Recognition of an Rrf2-like protein by a helical minibinder

The surface that this binder covers on its target, a transcription regulator Rrf2-like protein, is built mostly from helices. Leucine, isoleucine and methionine side chains form a nonpolar patch, with lysines, arginines and acidic residues around it. The binder, 85 residues long, meets this surface with its first, third and fourth helices.

Target sequence: MVRTLKDAIILSEIKETPKTSEQIAESMRISKPHVTKSLSAMKKSGLVRGRGTYIITSKGRTHFDNTLRKIDGRP

Starting binder: SMSPREARDYLRLLRLIEVMFRKNVPDDLPTFRKIKSDFETAVRNGDATAARAAASEGLRMGWNAIEAVLAATGIPPEDDMALLQ

Structure prediction before any mutation:
Amino acid sequence: MVRTLKDAIILSEIKETPKTSEQIAESMRISKPHVTKSLSAMKKSGLVRGRGTYIITSKGRTHFDNTLRKIDGRP
Amino acid sequence: SMSPREARDYLRLLRLIEVMFRKNVPDDLPTFRKIKSDFETAVRNGDATAARAAASEGLRMGWNAIEAVLAATGIPPEDDMALLQ
Repeated sequence: MVRTLKDAIILSEIKETPKTSEQIAESMRISKPHVTKSLSAMKKSGLVRGRGTYIITSKGRTHFDNTLRKIDGRP
Repeated sequence: SMSPREARDYLRLLRLIEVMFRKNVPDDLPTFRKIKSDFETAVRNGDATAARAAASEGLRMGWNAIEAVLAATGIPPEDDMALLQ
């Protein structure tokens, strides 16, 4: 699973389109350092790849889907 | 355009955030539900621009609410999944 709700939100911003941390921060109107810290942690976990522009990995897609499925499985 | 998969993923994430509002910020729940409803309507109408705008607004509102609740409760940022319980 993706570790936090905020990480899931950031990951959703790049799951269909690669983006820079600036693009994510501007789109969401949130702090770029927050976005960069989250992306760095997810890169260490293998959920995203890249350096300037971030791209979701297969593992990242699977973890995102598992996080979202948890709501559907909890009634 | 927005694919069915992308729309489903956004809607599931908005449902997670709705749970967070229901449990922690009930005063804002009606406002969030309106945004989620606007997203659903835009998807049904094939209006990808409106759908992306509604999704972005909902995710931003969710992000700000999560920050505020974590600050008010003292829950560490790495444990924000606790807001769903």

Each round makes two swaps in the incumbent, the best binder so far, and is judged against it. All structures and changes in binding come from computation, not experiment.

Round 1. With I66→Y in helix 3 and E78→N in the loop before helix 4, predicted affinity falls. The tyrosine lies against target L5 and K6, as the isoleucine did, but binder I17 trades target I9 for L5, and binder D80 stops packing against that leucine. The larger ring may be unsettling its neighbours. Position 78 only grazes the target in either form.

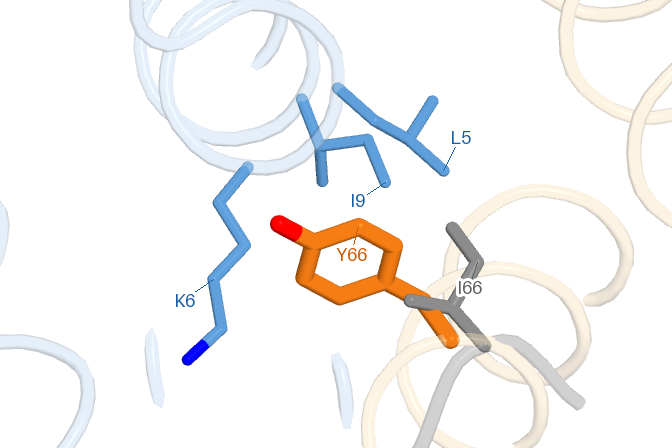
I66→Y beside target L5, K6 and I9, with the old side chain gray, the new one orange and the target's residues blue. Each close-up shows one of several predicted models, with close polar atoms joined by dashes; some don't hold up in repeat predictions, and the text doesn't count them.

Round 2. The predicted effect of D9→E in helix 1 and L59→V in helix 3 is negative. The longer acid keeps the salt bridges to target K15 and R61 but leaves target F64. Valine still reaches target I9, although binder I17 no longer does. Looser nonpolar packing is a plausible cause.

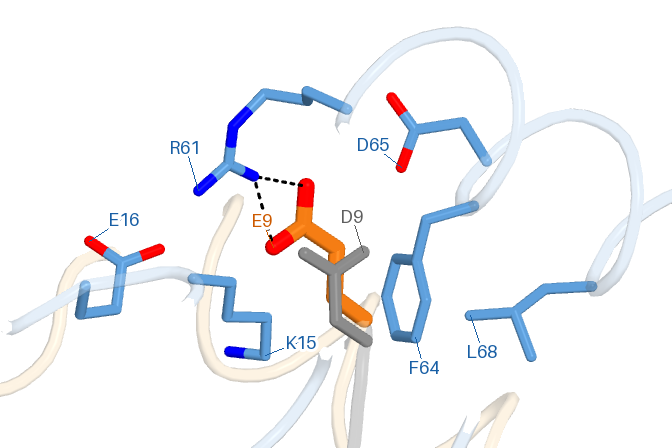
D9→E among target K15, E16, R61, F64 and D65.

Round 3. Pairing R60→F in helix 3 with D80→E in helix 4 gives lower predicted affinity. Phenylalanine removes a positive charge from beside target R29, and glutamate adds a salt bridge to target K6. These apparent electrostatic gains may be outweighed by lost packing, since position 60 parts from target M28 and binder M81 from target L5.

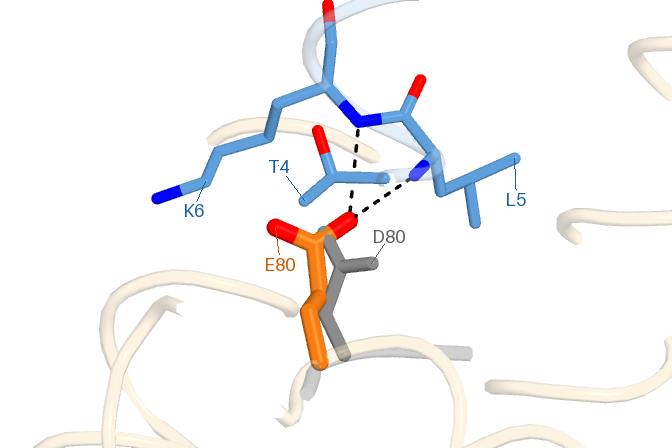
D80→E next to target T4, L5 and K6.

Round 4. Y10→L in helix 1 comes with L59→G in helix 3, and predicted affinity rises. Position 10 only brushes target S12 before and after. Glycine gives up the leucine's packing against target I9, while binder S56, a turn away, gains hydrogen bonds to target E13 and S27. Removing the side chain may let helix 3 settle closer, though neither swap is tested alone. Both enter the incumbent.

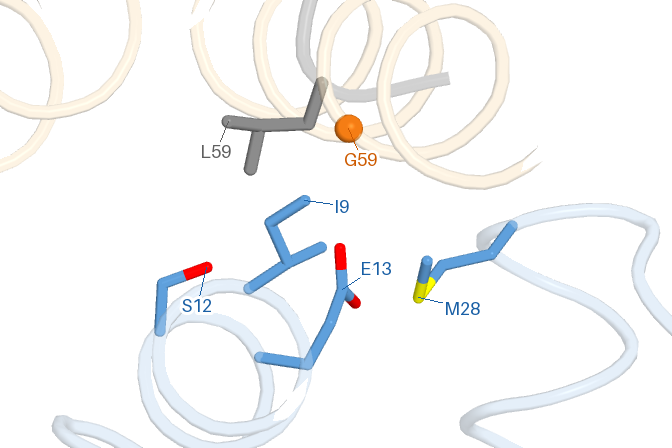
L59→G facing target I9, S12, E13 and M28.

Round 5. Predicted affinity falls steeply with L13→S in helix 1 and E78→D in the loop. The leucine rested on target I9, whereas serine scarcely reaches the target. The aspartate gains a salt bridge to target R3, which apparently cannot make up for removing a hydrophobic side chain from the nonpolar patch.

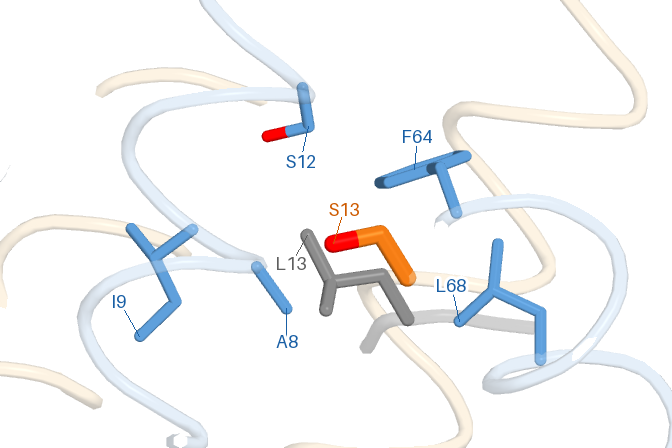
L13→S with target A8, I9, S12, F64 and L68.

Round 6. L13→Y is combined with G59→L, restoring the original leucine in helix 3, and predicted affinity is much lower. Tyrosine keeps contact with target I9 and hydrogen-bonds to target S12, while the leucine meets target M28. The binder shifts, however, and its D9 loses the salt bridge to target K15. The added bulk probably cannot fit the previous arrangement.

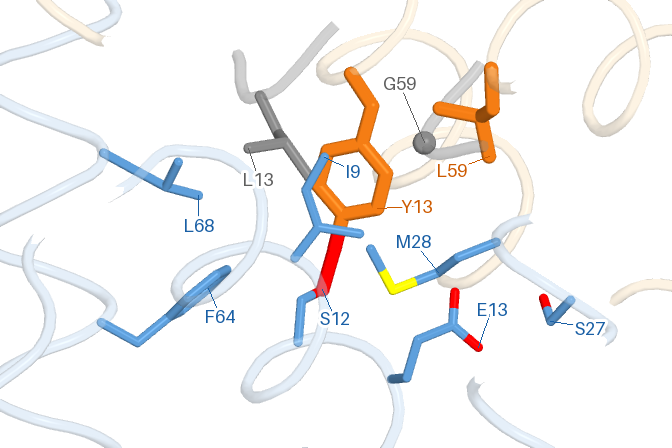
L13→Y and G59→L near target I9, S12, M28 and L68.

Round 7. Two swaps in helix 3, R60→W and W63→Q, have a strongly negative predicted effect. In the incumbent, the arginine lies along target M28 and R29, and the tryptophan covers target K6, I10, M28, I30 and H34. The variant cannot be placed reliably on the target, so its contacts are unknown. Losing the broad aromatic surface at 63 is a reasonable suspect.

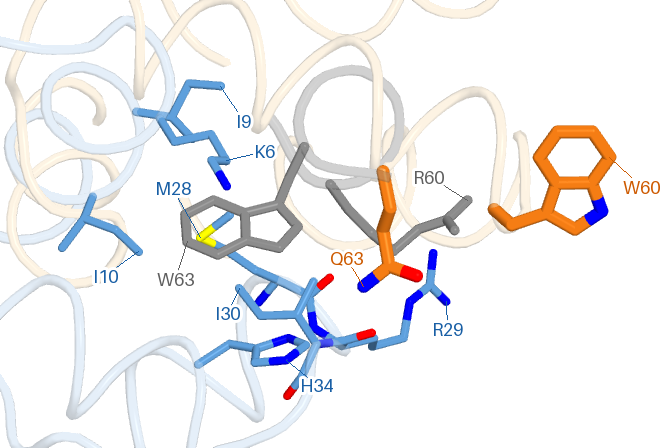
W63→Q and R60→W, laid onto the earlier design's pose, with target K6, I10, M28, R29, I30 and H34.

Round 8. Farther along helix 3, E67→D and L70→N give higher predicted affinity. The shorter acid keeps the salt bridge to target K6 without packing against it. The leucine barely reached that lysine, and asparagine makes no lasting contact. Elsewhere, binder L16 and M81 both pick up target T67, which may help, but the local contacts offer no clear explanation. Both swaps are carried forward.

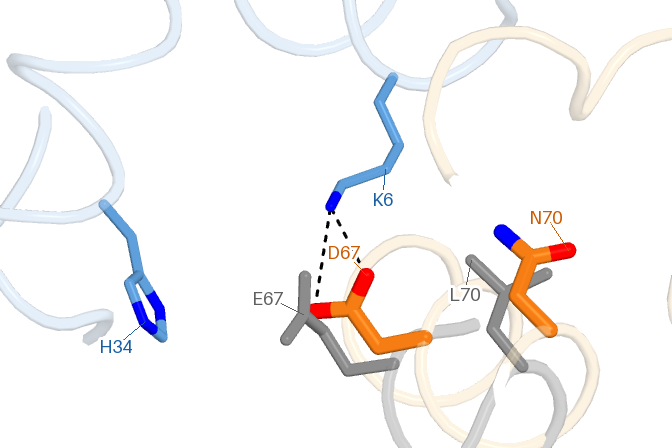
E67→D and L70→N near target K6 and H34.

Round 9. E40→Q in helix 2 and M81→V in helix 4 leave predicted affinity about the same. Position 40 has no steady contact in either form. Methionine touched target T4, L5, T67 and K70, and valine reaches only T4, suggesting that the extra reach is worth little. The incumbent stays.

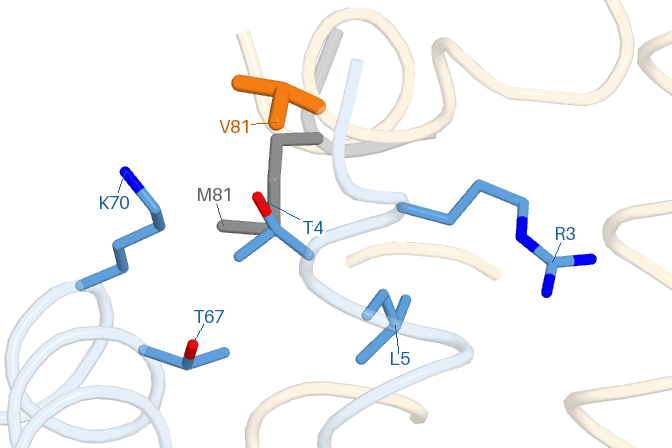
M81→V with target T4, L5, T67 and K70.

Round 10. After L13→Q in helix 1 and R60→Y in helix 3, predicted affinity falls sharply. Glutamine keeps target I9 and hydrogen-bonds to target S12 and the backbone of A8, but loses target L68. Those bonds may not repay the cost of burying an amide. Tyrosine preserves the packing against target M28 and R29, yet binder E57 loses its salt bridge to that arginine, so either swap could contribute.

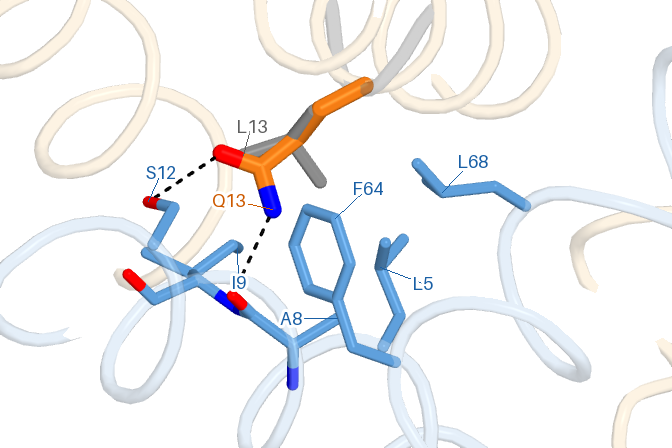
L13→Q among target A8, I9, S12 and L68.

Round 11. For S56→T and W63→F, both in helix 3, the predicted effect is negative. Threonine keeps the hydrogen bond to target E13 and adds packing, but loses the bond to target S27. Phenylalanine retains the tryptophan's contacts with target K6, I10 and I30 and adds I9 and H34. The lost hydrogen bond may be the cost, although the two swaps are not separated.

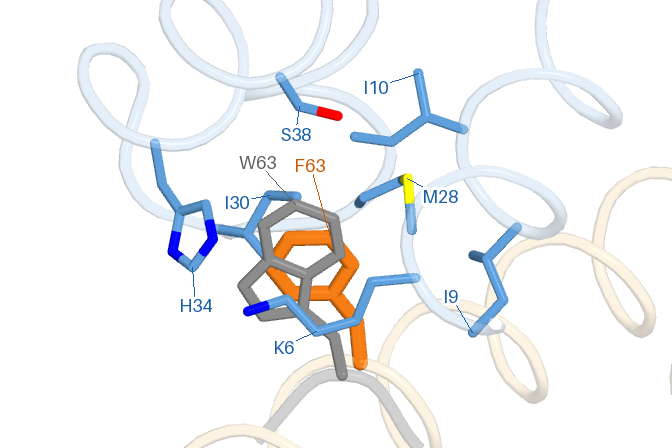
W63→F against target K6, I9, I10, I30 and H34.

Round 12. Predicted affinity is lower with L10→E in helix 1 and E57→P in helix 3. The new glutamate hydrogen-bonds to target S12, but two salt bridges disappear, from position 57 to target R29 and from binder D9 to target K15. Proline, lacking a backbone amide hydrogen, may also disturb the helix.

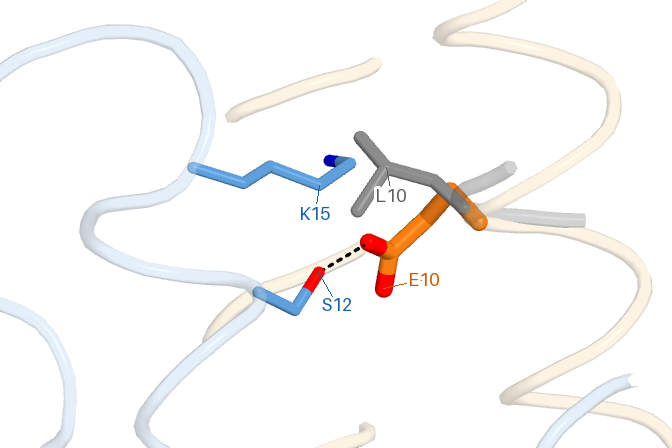
L10→E beside target S12 and K15.

Round 13. R8→K in helix 1 and D80→Q in helix 4 make no appreciable difference to predicted affinity. Neither residue at 8 engages the target. Glutamine gives up the aspartate's contacts with target T4 and L5, but keeps the hydrogen bond to the backbone of target K6 and leans on that residue. A negative charge at 80 thus seems dispensable. Neither swap is kept.

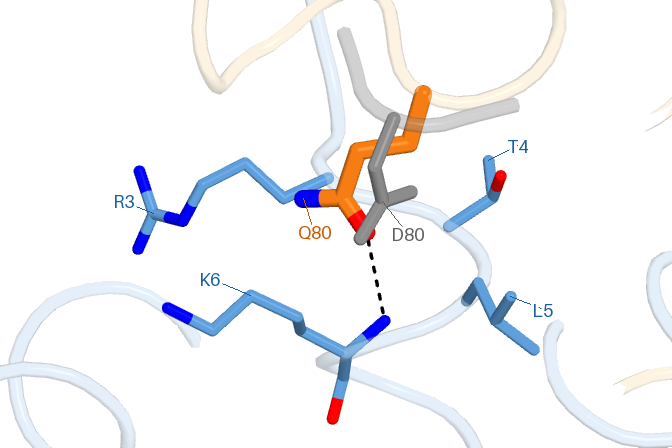
D80→Q alongside target R3, T4, L5 and K6.

Round 14. W63→F returns, now with the adjacent N64→L, and the predicted effect is positive. Phenylalanine touches target I9, M28 and H34 as well as K6, I10 and I30. Leucine reaches target I30, where asparagine had no stable contact, plausibly extending the hydrophobic cover. The contrast with round 11 suggests that the accompanying swap matters, and does not show that phenylalanine alone beats tryptophan. This variant becomes the incumbent.

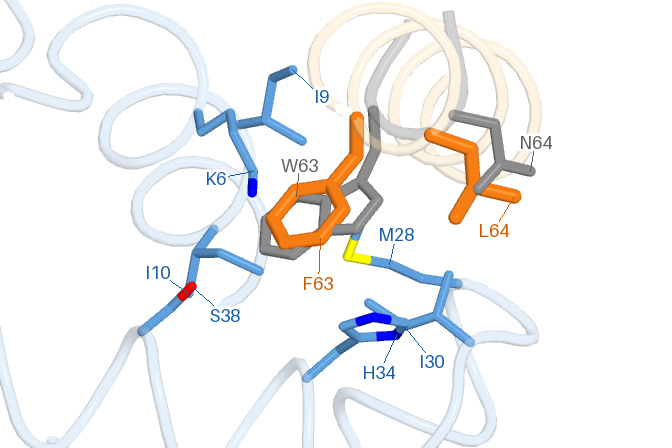
W63→F and N64→L with target K6, I9, I10, M28, I30 and H34.

Round 15. When E6→Q in helix 1 joins I66→Y in helix 3, predicted affinity falls. Glutamine replaces a like-charge pairing with target E16 by a hydrogen bond, and tyrosine bonds to the backbone of target V2. However, position 66 leaves target L5, and binder D80 loses its hydrogen bonds to the backbone of target T4 and L5. As in round 1, the ring appears to disturb this corner.

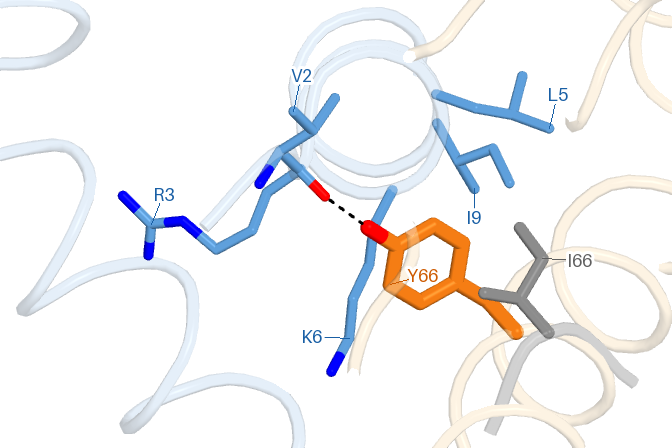
I66→Y near target V2, R3, L5, K6 and I9.

Round 16. Predicted affinity holds about level with L10→V and R12→M, both in helix 1. Valine, like leucine, only skims target S12. Methionine keeps the arginine's packing against target L68 and I71 but cannot form its salt bridge to target D72, which suggests that this bridge adds little. The incumbent is retained.

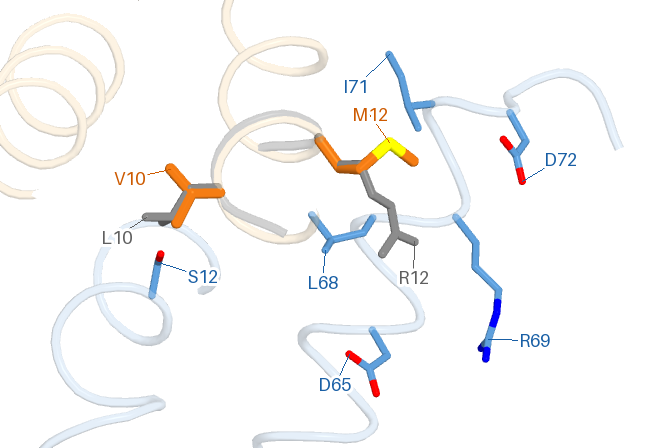
R12→M and L10→V with target S12, L68, I71 and D72.

The best design overall is the one from round 14, carrying Y10→L, L59→G, W63→F, N64→L, E67→D and L70→N. Its predicted affinity is much higher than that of the starting binder, and its interface is modelled with confidence.

Final binder: SMSPREARDLLRLLRLIEVMFRKNVPDDLPTFRKIKSDFETAVRNGDATAARAAASEGGRMGFLAIDAVNAATGIPPEDDMALLQ

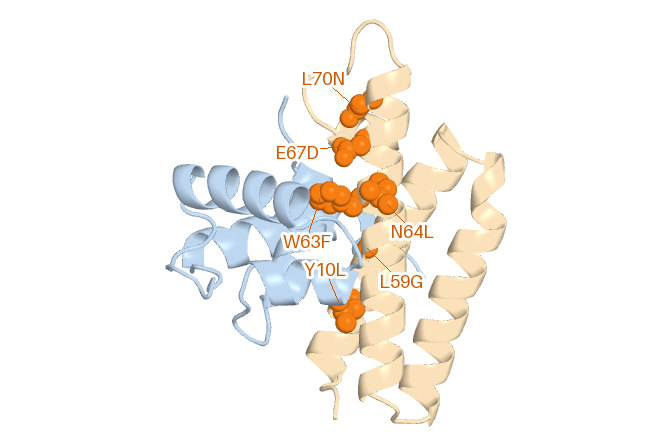
The whole final complex, with the target pale blue, the binder pale orange and side chains that differ from the start as orange spheres.

The predictions favor a closely fitted nonpolar centre. On the binder, that means leucine at 13 against target I9 and L68, an aromatic ring at 63 over target I10 and I30, leucine at 64 beside it, and isoleucine at 66 against target L5. Binder L16 also lies on the nonpolar patch, though it is never varied. Glycine at 59 appears to leave room for serine at 56 to bond with target E13 and S27. Because the swaps come in pairs, these individual preferences remain inferences.

Around that centre, the favored design places acids at binder 9, 57 and 67 opposite target K15, R29 and K6, keeps arginine at 60 along target M28, and offers a hydrogen-bond acceptor at 80 to the target's N-terminal backbone. Binder positions 12 and 81 tolerate the nonpolar replacements tried. The predictions disfavor polar or bulky residues at 13, tyrosine at 66, proline at 57 and loss of the ring at 63. On this surface, an added hydrogen bond or salt bridge seldom compensates for disturbed packing.